Sequence changes in a minibinder against a DUF4426 protein

The target was a DUF4426 domain-containing protein from Alteromonadales. Its site comprised an exposed strand, the adjoining loops and a nearby hydrophobic patch.

Target sequence: MQRLLGILLCFLSFSASATDSDTLTVDRAVNADIELAFANDRDIEPTLSDFELLNYVIMSNEAGERYAVVTLKNQASGSRQLESKHLMALFANGERKQPSDFKLNFEANETQSLTISFGQNKFPILAINSNNRH

Starting 83-residue binder: GSKWYLAEASIVEETDEYVEVMARFANEDDEDDEVTPYIKLAKNDSERTVDLSEYSDDDSELVTLSYNDNGKVVLSIREKGEQ

The predicted pose of the binder on its target:
């Protein structure tokens, strides 16, 4: 009797500790039909590339870690490598930051989705952009 | 004073005569302290500005709704005295 209760309590304790502050939730942000203009915005562009940003979903956790799921297409007729320098986020305080370092290869005309981190920030992400030469 | 940041914005109504935007601002020091102006901009006006100090004594932000050259709605945020 006592040993079964001890095993159960350990199992419940493990389950309870796994989820709260690390849980990602989707943030509502600025509708794509609205252009944002901050007076302190330096209008820093990401590196020019052949990548088209098709869609993104902004996410965060209670610790203030900022993430996004992004979907991009390589519009080139040859292989290209997507890097963190090819993307930029606009934060609610008007700052622009690129994601934490990553690299991902795309074949010609390939579309991929990936989760990227923008690190810790007090302010939410409002929008994400690329600098598409096309 | 306290500073406010934009947390959410969307077009909630658009007619031949005007656009209406909901803009939700949260207080930097207290995320539960929010102000949510609904801003109407007529299609024949160039801009509409709302002063967030109308909602709190601490506010220093101006919110401007306008149209760019392509007719897209622009939401602009600045501190009083900035350009």
């Amino acid at each position: 009797m006592q040993r079964l209760l001890g095993i159960l309590l350990c199992f419940l304790s493990f389950s309870a500790s796994a989820t709260d502050s690390d849980t990602l939730t989707v943030d509502r942000a600025v509708n794509a039909d609205i252009e944002l203009a901050f007076a302190n915005d330096r209008d820093i562009e990401p590196t020019l590339s052949d990548f088209e940003l098709l869609n993104y979903v902004i996410m965060s956790n209670e610790a203030g870690e900022r993430y996004a799921v992004v979907t991009l297409k390589n519009q080139a007729s040859g292989s290209r490598q997507l890097e963190s320098k090819h993307l930029m986020a606009l934060f609610a305080n008007g700052e622009r930051k690129q994601p934490s370092d990553f690299k991902l290869n795309f074949e010609a005309n390939e579309t991929q989705s990936l989760t990227i981190s923008f690190g810790q920030n007090k302010f939410p992400i409002l929008a994400i952009n690329s600098n598409n030469r096309h | 004073g306290s500073k406010w940041y934009l947390a959410e914005a969307s077009i909630v109504e658009e007619t031949d005569e005007y656009v209406e935007v909901m803009a939700r601002f949260a207080n930097e020091d207290d995320e539960d302290d929010e102000v949510t102006p609904y801003i109407k901009l007529a299609k024949n006006d160039s801009e509409r500005t709302v002063d967030l100090s109308e909602y709190s004594d601490d506010d220093s932000e101006l919110v401007t709704l306008s149209y760019n050259d392509n007719g897209k709605v622009v939401l602009s945020i600045r501190e009083k005295g900035e350009q």

Binder strand 1 formed backbone hydrogen bonds with target A29 and N31, and strand 7 with target E35, A37 and A39. Below, residues belong to the binder unless labelled as the target's. All structures and outcomes were computed predictions, with none tested by experiment.

Variant 1. The changes were E8L, S10R and Q83N. E8 had formed a salt bridge with target R28, S10 had grazed the site, and Q83 had lacked stable contact. Following these changes, the complex showed impaired predicted binding. L8 lay against target A29 and R10 bonded to the backbone of target R28, perhaps a poor exchange for the charge pair.

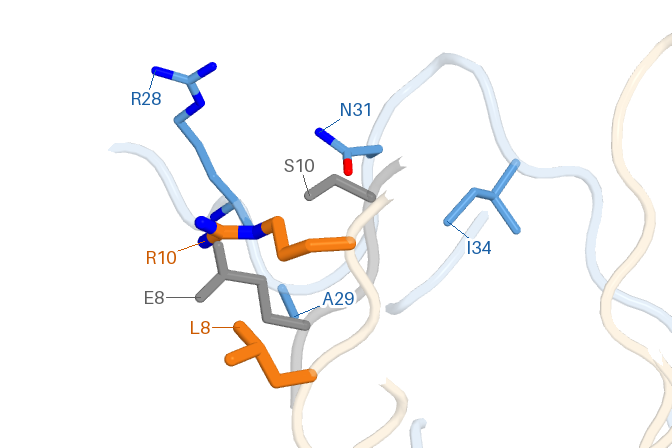
S10R and E8L near target R28, A29, N31 and I34, with old side chains gray, new ones orange and target residues blue. Here and below, any dashes link polar atoms that lie close in one sampled model; the text counts only contacts that most of the models share.

Variant 2. S10E and S76A replaced serines that had brushed target N31 and I34 and rested on target A37, respectively. Relative to the current lead, they gave a roughly equivalent predicted binder. Both new residues made only marginal contact, suggesting that neither hydroxyl was essential.

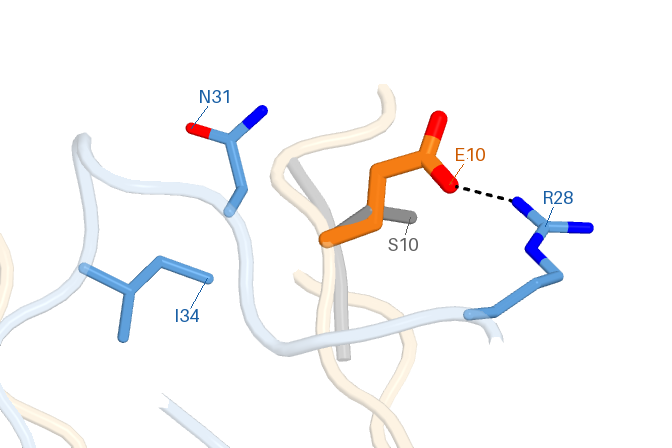
S10E beside target R28, N31 and I34.

Variant 3. L6K and V21Y altered residues that had rested on target L126 and I34, respectively. Predicted affinity fell sharply. No reliable bound arrangement emerged, possibly because lysine brought charge into a hydrophobic patch or tyrosine crowded the interface.

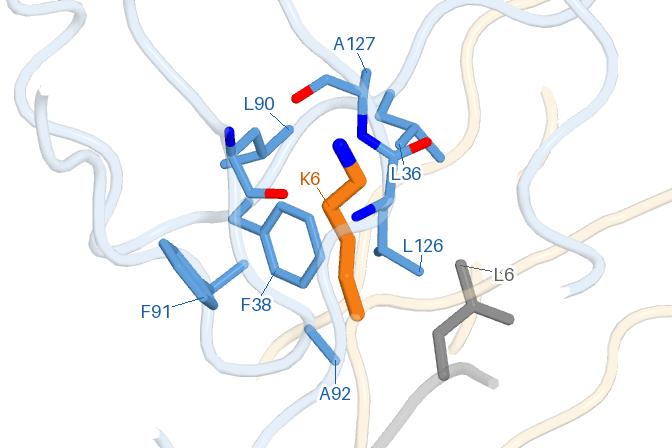
L6K, overlaid on the earlier pose, near target L36, F38, A92 and L126.

Variant 4. A7L, E8Q and K72I were combined. A7 had skimmed the site, E8 had paired with target R28, and K72 had bonded to the backbone of target A32 while lying along target D33 to E35. The computed verdict was probably reduced binding. The salt bridge, most K72 contacts and A9's bond to target A29 disappeared, and any could have mattered.

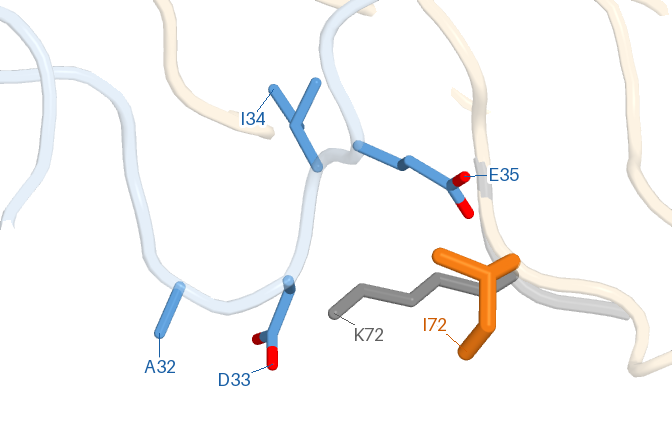
K72I beside target A32, D33, I34 and E35.

Variant 5. L6A, L75R and I77E replaced side chains that had covered target L126, L36 and F38, respectively. Modelled affinity was far lower than the current lead's. The binder could not be placed reliably, plausibly because hydrophobic contacts had been shortened or exchanged for charges.

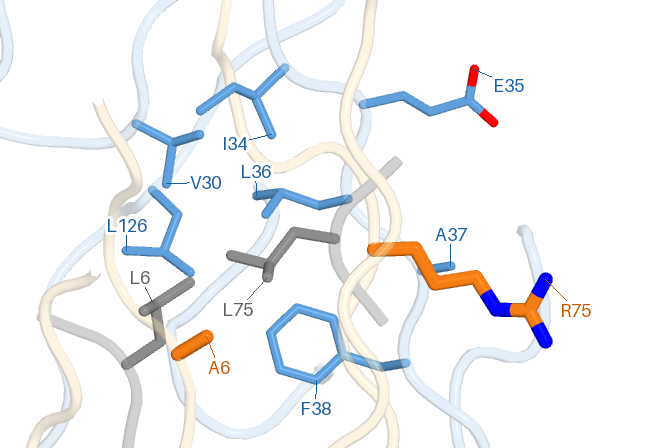
L75R and L6A, overlaid on the earlier pose, near target L36, F38 and L126.

Variant 6. V21A and S76E changed residues that had contacted target I34 and A37, respectively. Afterwards, the complex showed weaker predicted binding. A21 scarcely reached target I34, while E76 stayed on target A37. Reduced packing or charge beside a nonpolar residue may have been responsible.

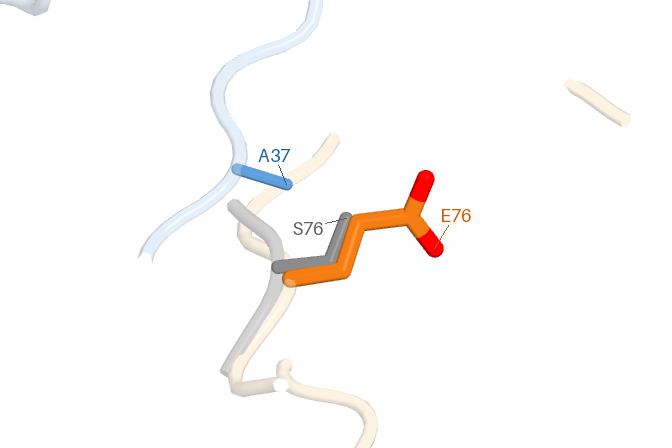
S76E beside target A37.

Variant 7. Y5L replaced a ring lying on target A92, F123 and P124, and K72E reversed a charge beside target D33 and E35. The pair made a poorer predicted binder than the current lead. L5 no longer reached target P124, and E72 sat near target E35, which likely repelled it.

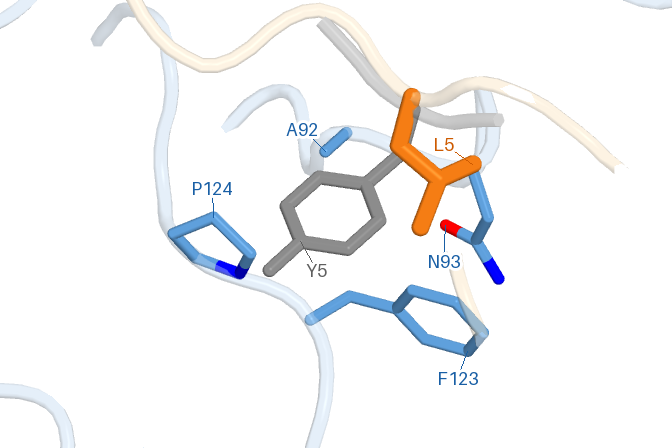
Y5L near target A92, N93, F123 and P124.

Variant 8. The changes were A7V, K40Q and D59S. A7 had grazed target A29 and L126; the others had lacked stable contacts. Predicted affinity rose greatly, and this variant became the current lead. V7 also brushed target R28 and P124, while E34 gained a salt bridge to target R28, despite the like charge of nearby R24. Valine's preference for strands may have helped, but no change was isolated.

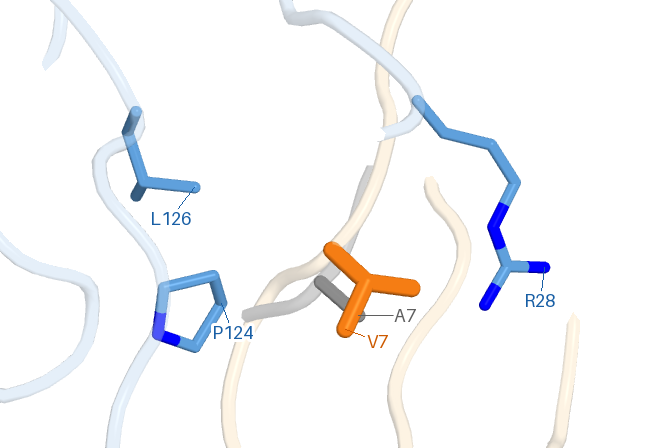
A7V near target R28, P124 and L126.

Variant 9. V73Y, S76I and I77W enlarged strand 7 residues that had met target E35, A37 and F38, respectively. The modelled verdict was reduced binding. W77 still contacted target F38 but lacked the backbone bond to target A37, suggesting that added bulk disturbed strand pairing.

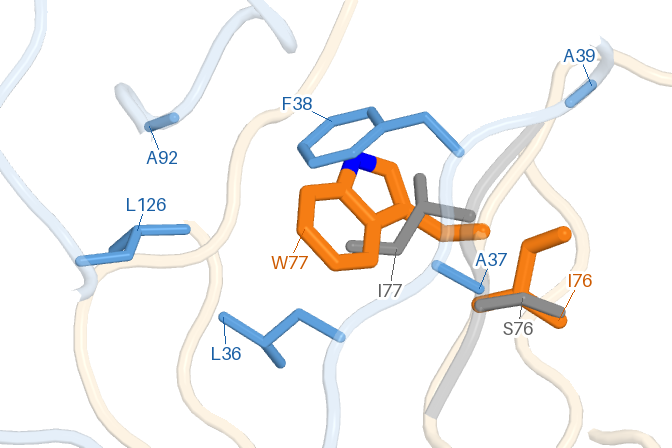
I77W and S76I near target L36, A37, F38 and A39.

Variant 10. E34M, V73T and I77R were combined. E34 had paired with target R28, V73 with the backbone of target E35, and I77 had contacted target A37 and F38. Against the current lead, expected affinity was lower. T73 kept its bond, but the salt bridge and position 77's backbone bond were lost, both plausible costs.

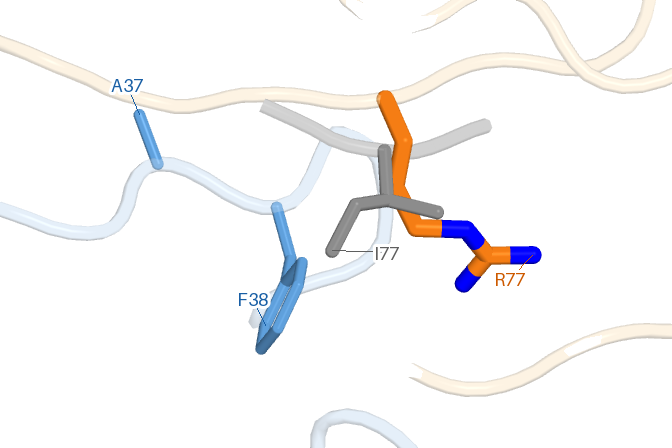
I77R beside target A37 and F38.

Variant 11. E34R reversed the partner of target R28, while N68Q and V73I altered residues hydrogen-bonded to target E35. Following these changes, modelled binding was impaired. Q68 and I73 kept their bonds, whereas R34 made no lasting contact, pointing tentatively to the missing salt bridge.

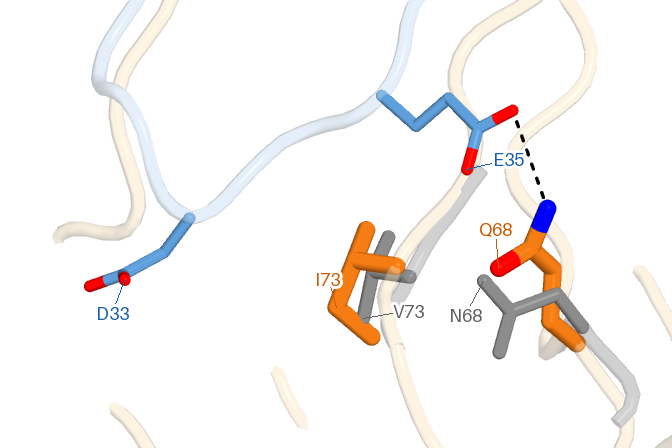
V73I and N68Q near target D33 and E35.

Variant 12. V7E was paired with E28L. V7 had skimmed the site, and E28 had contacted target F123 and formed a salt bridge with target K122. The result was a poorer predicted binder than the current lead. L28 retained the packing, but A9's bond to target A29 and E34's salt bridge vanished, suggesting disruption around strand 1.

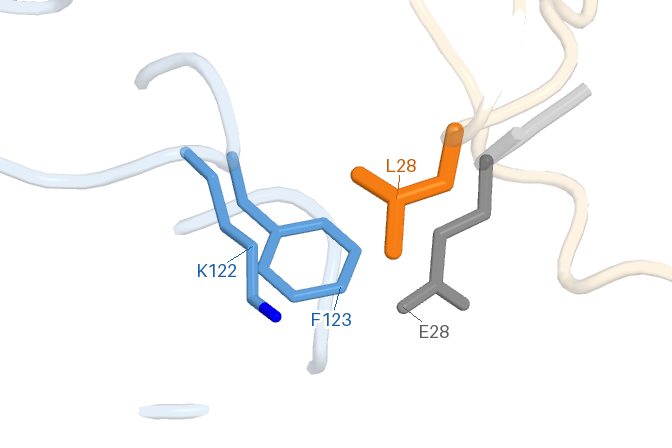
E28L beside target K122 and F123.

Variant 13. A9Y, S10A and I11L altered strand 1. A9 had bonded to target A29 and N31 and rested on target V30; S10 had grazed target I34, and I11 had lain against it. Computed affinity dropped steeply. A10 and L11 preserved their contacts, but Y9 reached target L36 and L126 and lost both backbone bonds, probably because its ring did not fit alanine's space.

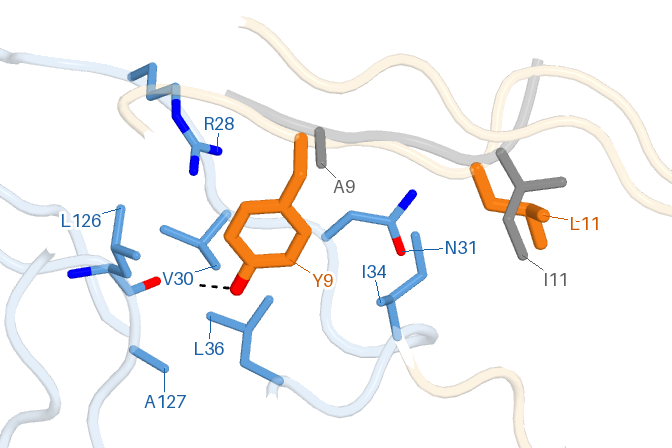
A9Y and I11L near target V30, I34, L36 and L126.

Variant 14. A9Y was combined with E28D and I77E, at positions that had engaged target A29 to N31, target K122 and F123, and target A37 and F38, respectively. The predicted verdict was greatly reduced binding. D28 kept the salt bridge, but Y9 again lost its backbone pairing and E77 nearly disengaged, likely loosening both strands.

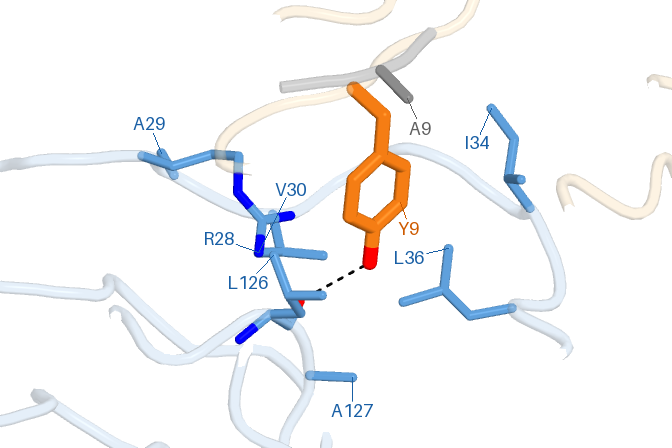
A9Y near target A29, V30, I34, L36 and L126.

Variant 15. The changes were L6F, E28D and K72R. L6 had touched target L126, E28 target K122 and F123, and K72 target A32 to E35. Modelled affinity was far below the current lead's. F6 additionally reached target L36, R72 kept only its hydrogen bond, and A9 lost contacts with target A29 and V30. The larger ring may have displaced strand 1.

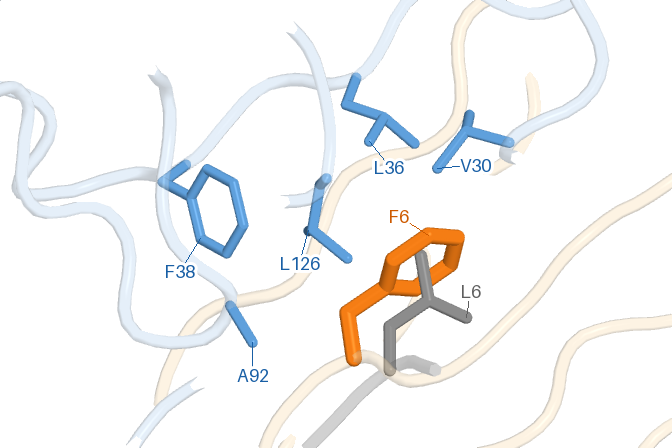
L6F among target V30, L36, F38, A92 and L126.

Variant 16. R24Y removed a positive charge near target R28, and V73F enlarged a residue backbone-bonded to target E35. Following these changes, predicted binding was essentially unchanged, and the current lead stayed. Y24 lay against target R28, and F73 kept its bond, which presumably depended little on the side chain.

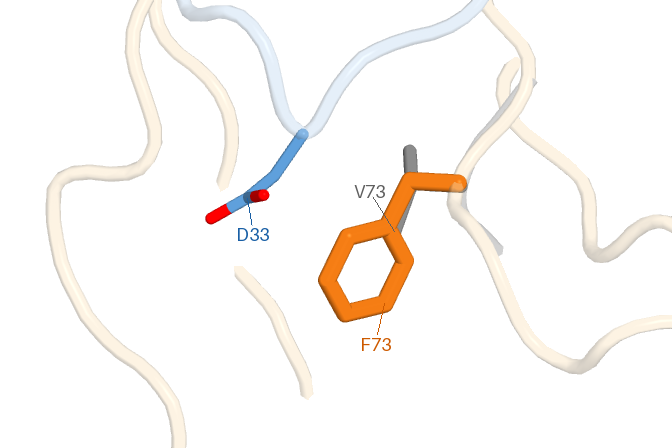
V73F beside target D33.

Variant 17. E61T was paired with S76A. E61 had made no stable contact, and S76 had rested on target A37. The pair made a better predicted binder, which became the current lead. A76 stayed on target A37, L6 reached target V30, and E82 met target A39, while E28 traded its salt bridge for a backbone hydrogen bond to target K122. The contacts did not reveal which change helped, and S76A had brought no gain alongside S10E.

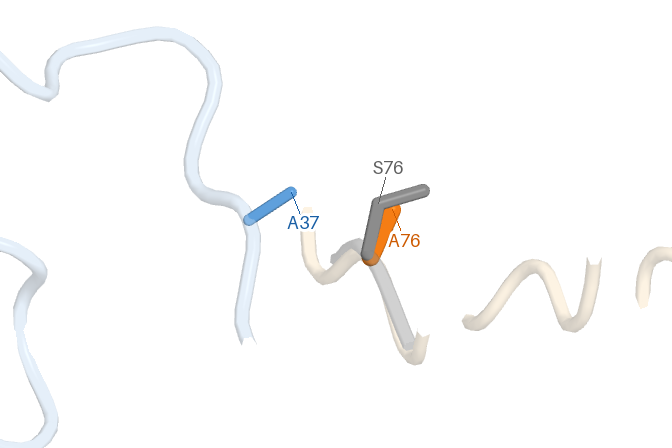
S76A beside target A37.

Variant 17 was the best design overall, carrying A7V, K40Q, D59S, E61T and S76A, and was predicted to bind far better than the start.

Final sequence: GSKWYLVEASIVEETDEYVEVMARFANEDDEDDEVTPYIQLAKNDSERTVDLSEYSDDSSTLVTLSYNDNGKVVLAIREKGEQ

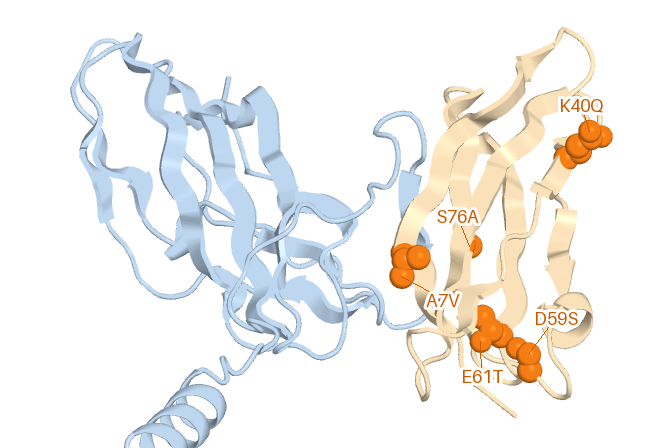
The final complex, with the target pale blue, the binder pale orange and side chains differing from the start as orange spheres.

The predictions favored a binder that kept backbone pairing through A9, V73, L75 and I77, with a small side chain at position 9. They also favored aliphatic L6, L75 and I77 against target L126, L36 and F38, aromatic Y5 near target F123, acidic E34 opposite target R28, and K72 along target D33 to E35. Valine at position 7 and alanine at 76 accompanied the gains, although every preference was inferred from combined changes. The predictions argued against large rings at positions 6, 9 and 77, charges at the hydrophobic contacts, and charge reversal at 34 or 72.